# Nanobody design review: a bacterial carboxymuconolactone decarboxylase-like domain-containing protein

Target sequence: MSNEEARKRTQETAKRLFAGGAKLDPPYLLWREFDRDLANDFSMFITGNLYSRTVLTLPERQMVACAMLAALRAGDELRLHVNAALNVGCDPKKLAEVFFQVATYAGMPAVNEALHVYKEVLTERGQWPLK

Starting nanobody, numbered sequentially along the chain: QVQLQESGGGLVQAGGSLRLSCAASGRTDDINVMGWFRKAPGKEREFVAAILLFYDVTYYADSVKGRFAFSRDNAKNTVYLQMNSLKPEDTAVYYCVAGELSSGSLRYYKKYNYWGQGTQVTVSS

Predicted starting complex, target first:
């Protein structure tokens, strides 16, 4: 794949994930402070090459990402990906169920933290309460 | 080394629309963000919108979200700000900005190295 093709795919996928103006600065800017080439390479690999694959739909990929970030207790990164999941059309009730499922491997503290993040994001988006 | 030329400002009635344009020329390869700030008399410069060029993703001030739409023509190094449902509070000089931002908030005016001359937008009640 040419660099131009990878860049175009990155932009197309990023528009879907991060549309609507997230409040958080994208982590790409932080990566770029350390190394411009690595920031571009990681963005093209993750956003352009991985998240553009169709074996999982983009909503499915974001639900998987949210589950993993909840289990890792990575609250700031989780907030970014909850927004991405909602942007790409994840059913908000399905996303809630994903967070409850985290209990089976990471316990209720991880679930509770994820639900707090989720409620905050839904509130900011004007989507709380559900329904 | 980057020149920014705005156009599209003017006088409009409340509830109306305007479309601002900004064409970038010169050494544009190193800029990674373009955006819009506005300044009303007696107020600080206010962030309006920005686009992170690598991702082609836009960010908006809360005060304009849902009313303004930022877009870019990749082939022309030109960005646009479609301003709908305008309010008297939107009256300001609008500045196109560009920078090679390496960290921090896209919303901070001091992070931008290149500024256009500004275009006046006046919204009458």

All structures and binding effects here are computed rather than measured, and they may be mistaken.

## 1. L52I

Leu52, in the nanobody's CDR2, rests against Pro26 and Tyr28 of the target. With isoleucine there, predicted binding is improved, and this variant becomes the reference.

Ile52 keeps those contacts and adds target Leu29, while nanobody Tyr55 picks up target Phe18. In CDR3, Ser105 and Leu106 let go of target Asp25 and Leu29, respectively. Isoleucine branches closer to the backbone than leucine, a shape that may fit this nonpolar patch better.

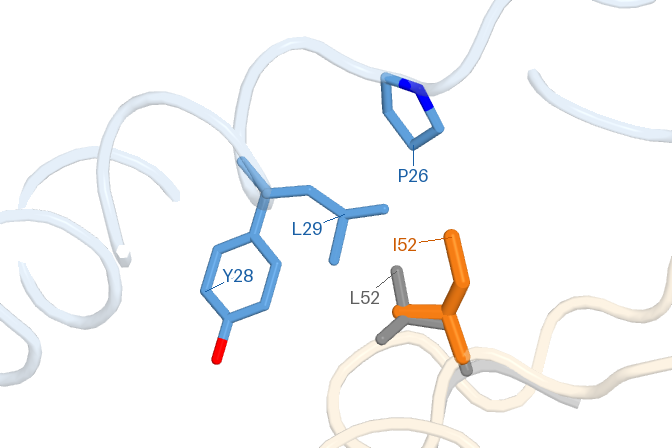
L52I beside target Pro26, Tyr28 and Leu29, with the old side chain gray, the new one orange and target residues blue. Throughout, dashed lines are the polar contacts of just the one model drawn; the discussion ignores those that don't recur across predictions.

## 2. D56S

Asp56 in CDR2 lies against target Gln11 and Lys15 and forms a salt bridge with the lysine. Serine leaves predicted binding essentially unchanged, so Asp56 stays.

Ser56 only grazes those residues, but nanobody Leu53 and Tyr59 gain hydrogen bonds to target Gln11 and the Leu24 backbone, respectively. These may offset the lost charge pair, or the salt bridge may be worth little to begin with.

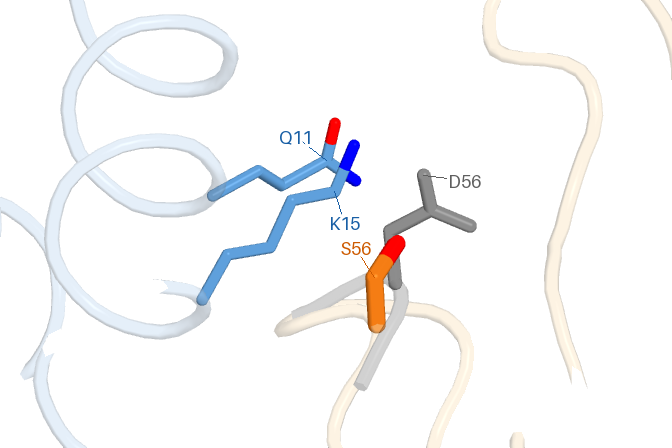
D56S with target Gln11 and Lys15.

## 3. T58S

Thr58, also in CDR2, just brushes target Gly20. Predicted binding is about the same with serine, and the reference keeps threonine.

Ser58 is equally peripheral, so the missing methyl group probably matters little. Nanobody Asp29 gains backbone hydrogen bonds with target Arg32 and Arg36, to no evident benefit.

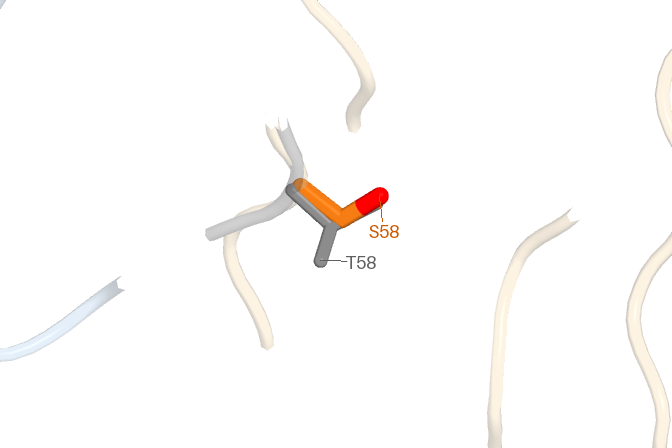
T58S, with no target residue near enough to draw.

## 4. F54T

Phe54 in CDR2 sits among target Arg7, Tyr28, Asn40 and Ser43 and makes a backbone hydrogen bond with Gln11. Threonine is predicted to impair binding severely and is not kept.

The variant has no reliable modelled pose, so its contacts are unknown. A small polar side chain probably cannot replace a ring that spans these helical residues.

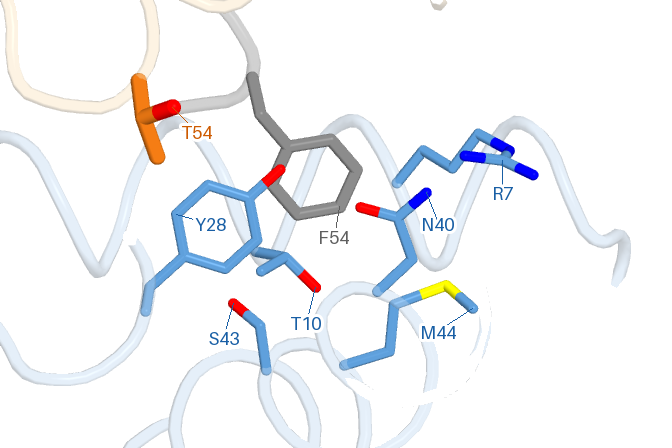
F54T with target Arg7, Thr10, Tyr28, Asn40, Ser43 and Met44.

## 5. L101V

Leu101 in CDR3 makes only glancing contact with target Leu29. Valine is expected to enhance affinity and joins the reference.

Val101 is just as marginal, and neighboring Ser102 stops packing against target Glu33. These contacts do not explain the gain, though a compact, beta-branched residue might favor the loop's bound shape.

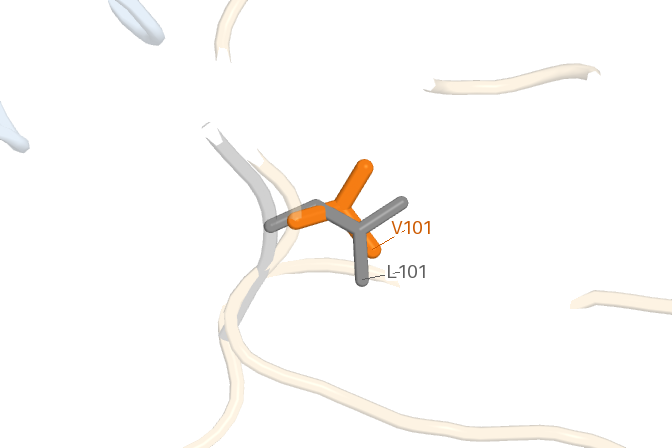
L101V, with no target residue close enough to show.

## 6. G104S

Gly104 in CDR3 makes a backbone hydrogen bond with target Asp25. With serine, predicted binding is weaker, so glycine is retained.

Ser104 has no lasting target contact, and nanobody Ser103 loses its backbone hydrogen bond with target Glu33. A new salt bridge from nanobody Arg107 to Asp25 is apparently insufficient compensation. Glycine may allow a turn that a side chain makes less favorable.

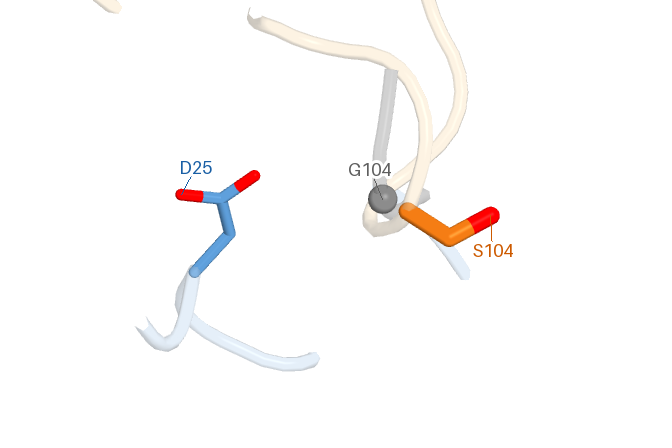
G104S with target Asp25.

## 7. S102V+S103T+K111S

All three positions are in CDR3. Ser102 skims target Asp25, Leu29 and Glu33; Ser103 lies against Leu29 and Leu30 and has a backbone hydrogen bond with Glu33; Lys111 has no persistent contact. Together the mutations are predicted to boost binding, and all are carried forward.

Val102 and Thr103 only brush Glu33, and Ser111 stays off the target. In CDR1, Asp30 and Asn32 gain hydrogen bonds with target Arg32, while nanobody Phe54 reaches target Met44. The nanobody's Glu100 salt bridge to Arg32 and Gly104 hydrogen bond to Asp25 disappear. The binder may be settling into a better position, but no single mutation can be credited.

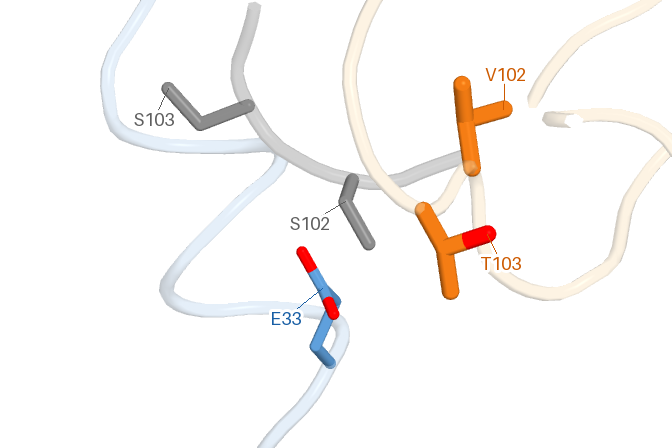
S102V and S103T near target Glu33, with the old binder superimposed on the new pose.

## 8. G99V

Gly99, at the start of CDR3, has no regular contact with the target. Predicted binding is stronger with valine, which enters the reference.

Val99 does not engage the target either. Nanobody Val57 gains packing against target Ala19, while Arg107 loses its hydrogen bond to the target's Ala22 backbone. The benefit is probably indirect, perhaps from stiffening the base of the loop.

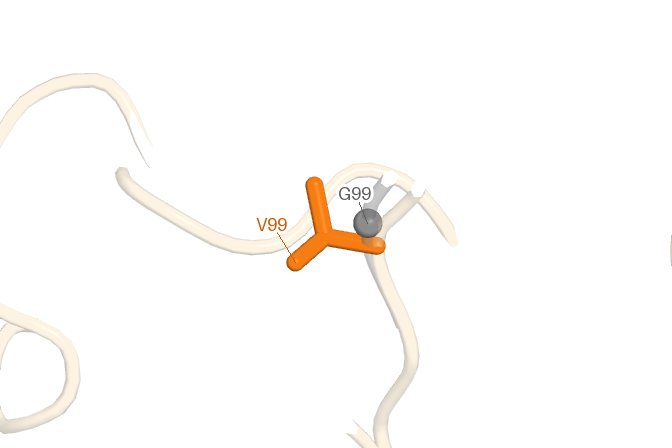
G99V, with no target residue within drawing range.

## 9. Y55R+V102I+L106E

Tyr55 in CDR2 contacts target Thr10, Ala14, Phe18, Pro26, Tyr28 and Ser43, hydrogen bonding to the last. In CDR3, Val102 and Leu106 both lean on target Leu29, and Leu106 also meets Asp25 through packing and a backbone hydrogen bond. The combination is expected to reduce affinity sharply and is dropped.

No dependable pose emerges. Arginine would bring charge into a largely nonpolar site, and glutamate could repel Asp25. Either is a plausible cause, but the three mutations cannot be separated.

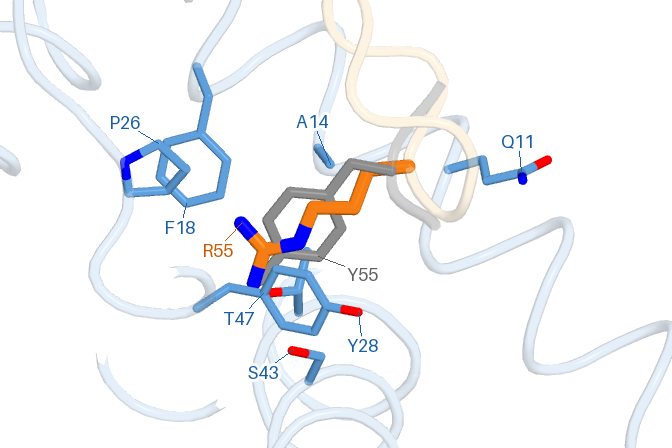
Y55R, with the variant overlaid on the earlier pose, among target Gln11, Ala14, Phe18, Pro26, Tyr28, Ser43 and Thr47.

## 10. L106G

This variant changes only Leu106, the CDR3 residue lying against target Asp25 and Leu29. Glycine is predicted to diminish binding greatly, so leucine stays.

Gly106 makes no stable contact. The nanobody also loses the Asn32 hydrogen bond to target Tyr28, Val57 packing on Ala19, and the salt bridge from framework Asp62 to Lys23, although Ile52 and Tyr59 reach target Leu24. Leucine's side chain probably helps hold CDR3 in place.

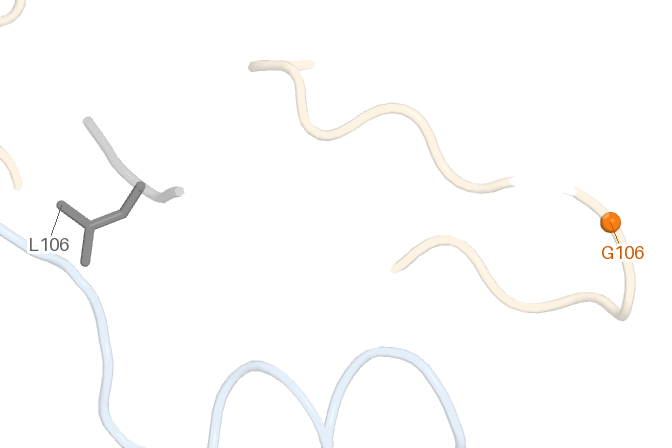
L106G, with the old binder placed on the new pose and no target residue near enough to draw.

## 11. L106W

Tryptophan now replaces Leu106 at its site beside target Asp25 and Leu29. Predicted binding is much weaker, and the reference stands.

Trp106 still packs against both residues and hydrogen bonds to Asp25. However, nanobody Asn32 loses its bond to target Tyr28, Val57 leaves Ala19, and Arg107 no longer lies against Lys23. The large ring may preserve local contact at the expense of the surrounding fit.

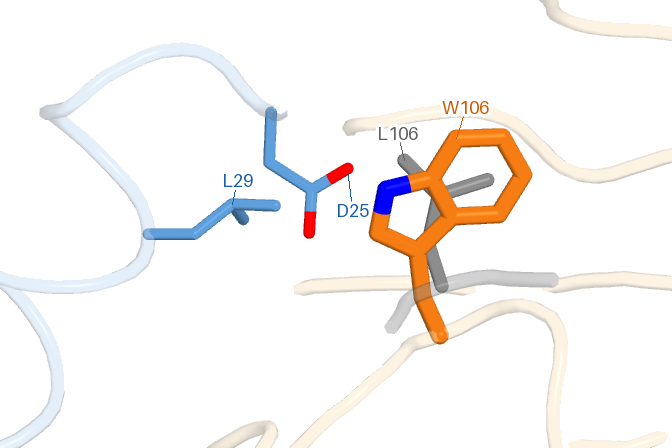
L106W with target Asp25 and Leu29.

## 12. L106I

Here Leu106, with the same Asp25 and Leu29 contacts on the target, becomes isoleucine. Predicted binding is effectively unchanged, and leucine remains in the reference.

Ile106 reproduces the packing and the backbone hydrogen bond, and nanobody Tyr59 adds a hydrogen bond to the target's Phe18 backbone. Alongside glycine and tryptophan, this suggests that size and nonpolar character matter more here than branching.

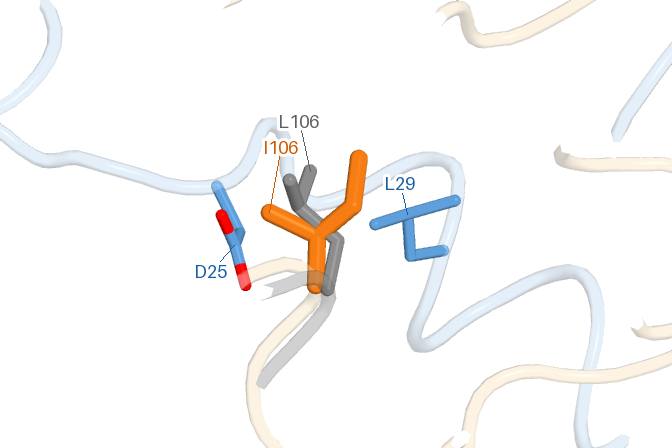
L106I with target Asp25 and Leu29.

## 13. I31L

Ile31 in CDR1 has no consistent target contact. Leucine makes no appreciable difference to predicted binding and is not adopted.

Leu31 grazes target Arg32, and nanobody Asn32 loses its hydrogen bond to target Tyr28. That bond therefore seems dispensable, and its loss alone is unlikely to explain the declines at position 106.

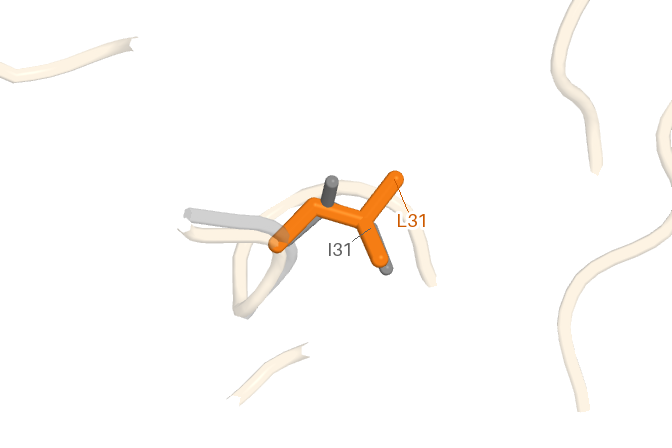
I31L, with no target residue close enough to appear.

## 14. D56Y

Asp56 in CDR2 still packs against target Gln11 and Lys15, pairing its charge with the lysine. With tyrosine, predicted binding is markedly reduced, so aspartate is kept.

Tyr56 touches both residues but cannot form the salt bridge. Its neighbors Tyr55 and Val57 lose contact with target Pro26 and Ala19, respectively. Serine also gave up the charge without a penalty, albeit in an earlier reference, so the likelier problem is bulk that disturbs CDR2.

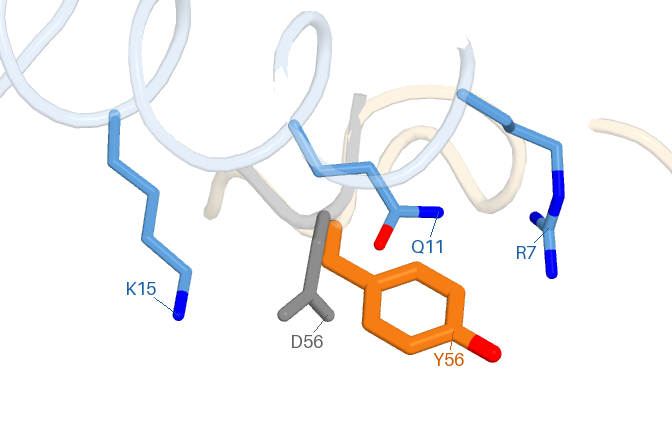
D56Y with target Arg7, Gln11 and Lys15.

## 15. V102G

Val102 in CDR3 rests on target Leu29. Glycine is predicted to impair binding, and valine stays.

Gly102 only skims target Leu29, Arg32 and Glu33. Nanobody Tyr59 gains a hydrogen bond to the target's Phe18 backbone, while Asn32 loses its bond to Tyr28. Removing the side chain probably costs nonpolar packing and loosens the loop.

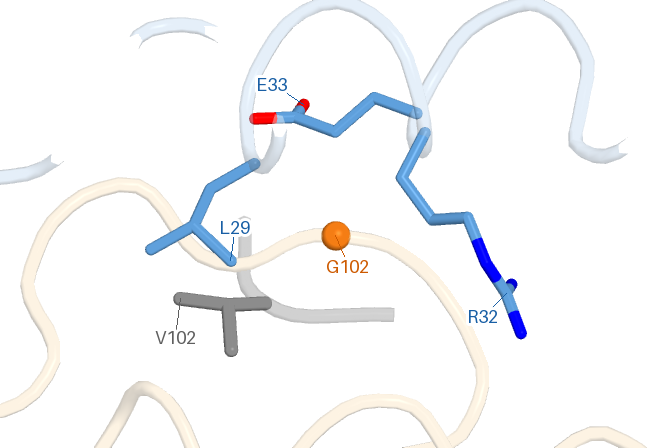
V102G with target Leu29, Arg32 and Glu33.

## 16. L106R

Arginine takes the place of Leu106, which packs against target Asp25 and Leu29. The mutation is expected to reduce affinity substantially and is set aside.

Although it could in principle pair with Asp25, Arg106 forms no sustained contact. Nanobody Asn32, Val57 and Asp62 also lose their links to target Tyr28, Ala19 and Lys23, respectively. A long, charged side chain seems a poor substitute for compact nonpolar packing.

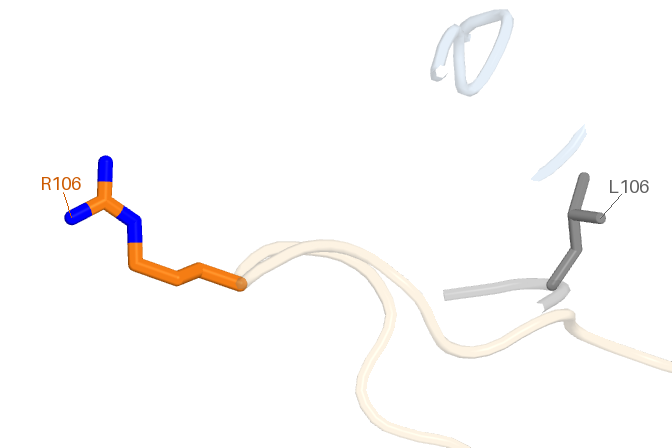
L106R, with the old binder overlaid on the new pose and no target residue near enough to show.

## The final design and what the target wants

The best design is variant 8, carrying L52I+G99V+L101V+S102V+S103T+K111S. Its predicted binding is far stronger than that of the starting nanobody, with moderate confidence in the modelled interface.

Final sequence: QVQLQESGGGLVQAGGSLRLSCAASGRTDDINVMGWFRKAPGKEREFVAAIILFYDVTYYADSVKGRFAFSRDNAKNTVYLQMNSLKPEDTAVYYCVAVEVVTGSLRYYKSYNYWGQGTQVTVSS

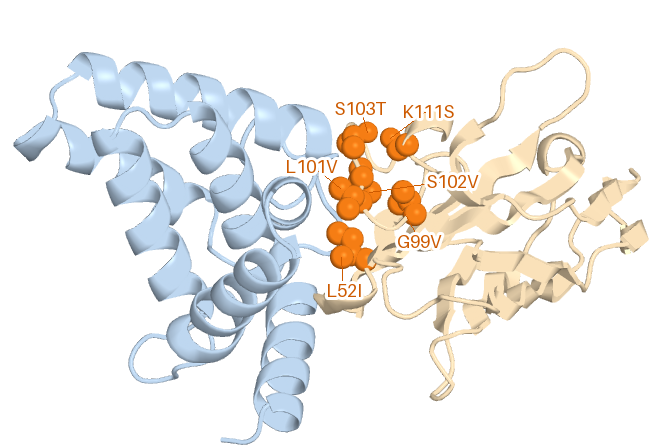
The final complex, with the target pale blue, the nanobody pale orange and side chains that differ from the start as orange spheres.

The predictions favor a CDR2 that lays aromatic rings across the target's helices. Phe54 meets target Arg7, Tyr28, Asn40 and Met44, and should stay large. Tyr55 covers the surface around target Ala14, Phe18 and Tyr28, though it is never mutated alone. Beside them, isoleucine at nanobody position 52 suits target Pro26, Tyr28 and Leu29, and position 56 accepts a small polar residue, aspartate or serine.

In CDR3, the predictions favor leucine or isoleucine at 106 and valine over glycine at 102, both against target Leu29. They also prefer valine at 99 and 101 and glycine at 104, possibly for loop shape. Salt bridges from nanobody Asp30, Asp62 and Arg107 to target Arg36, Lys23 and Asp25, respectively, complete the modelled interface, but their individual value is untested.

The changes to avoid, according to these predictions, are shrinking Phe54 to threonine, putting a bulky ring at 56, replacing Gly104 with serine, stripping the side chain from 102 or 106, and making 106 oversized or charged.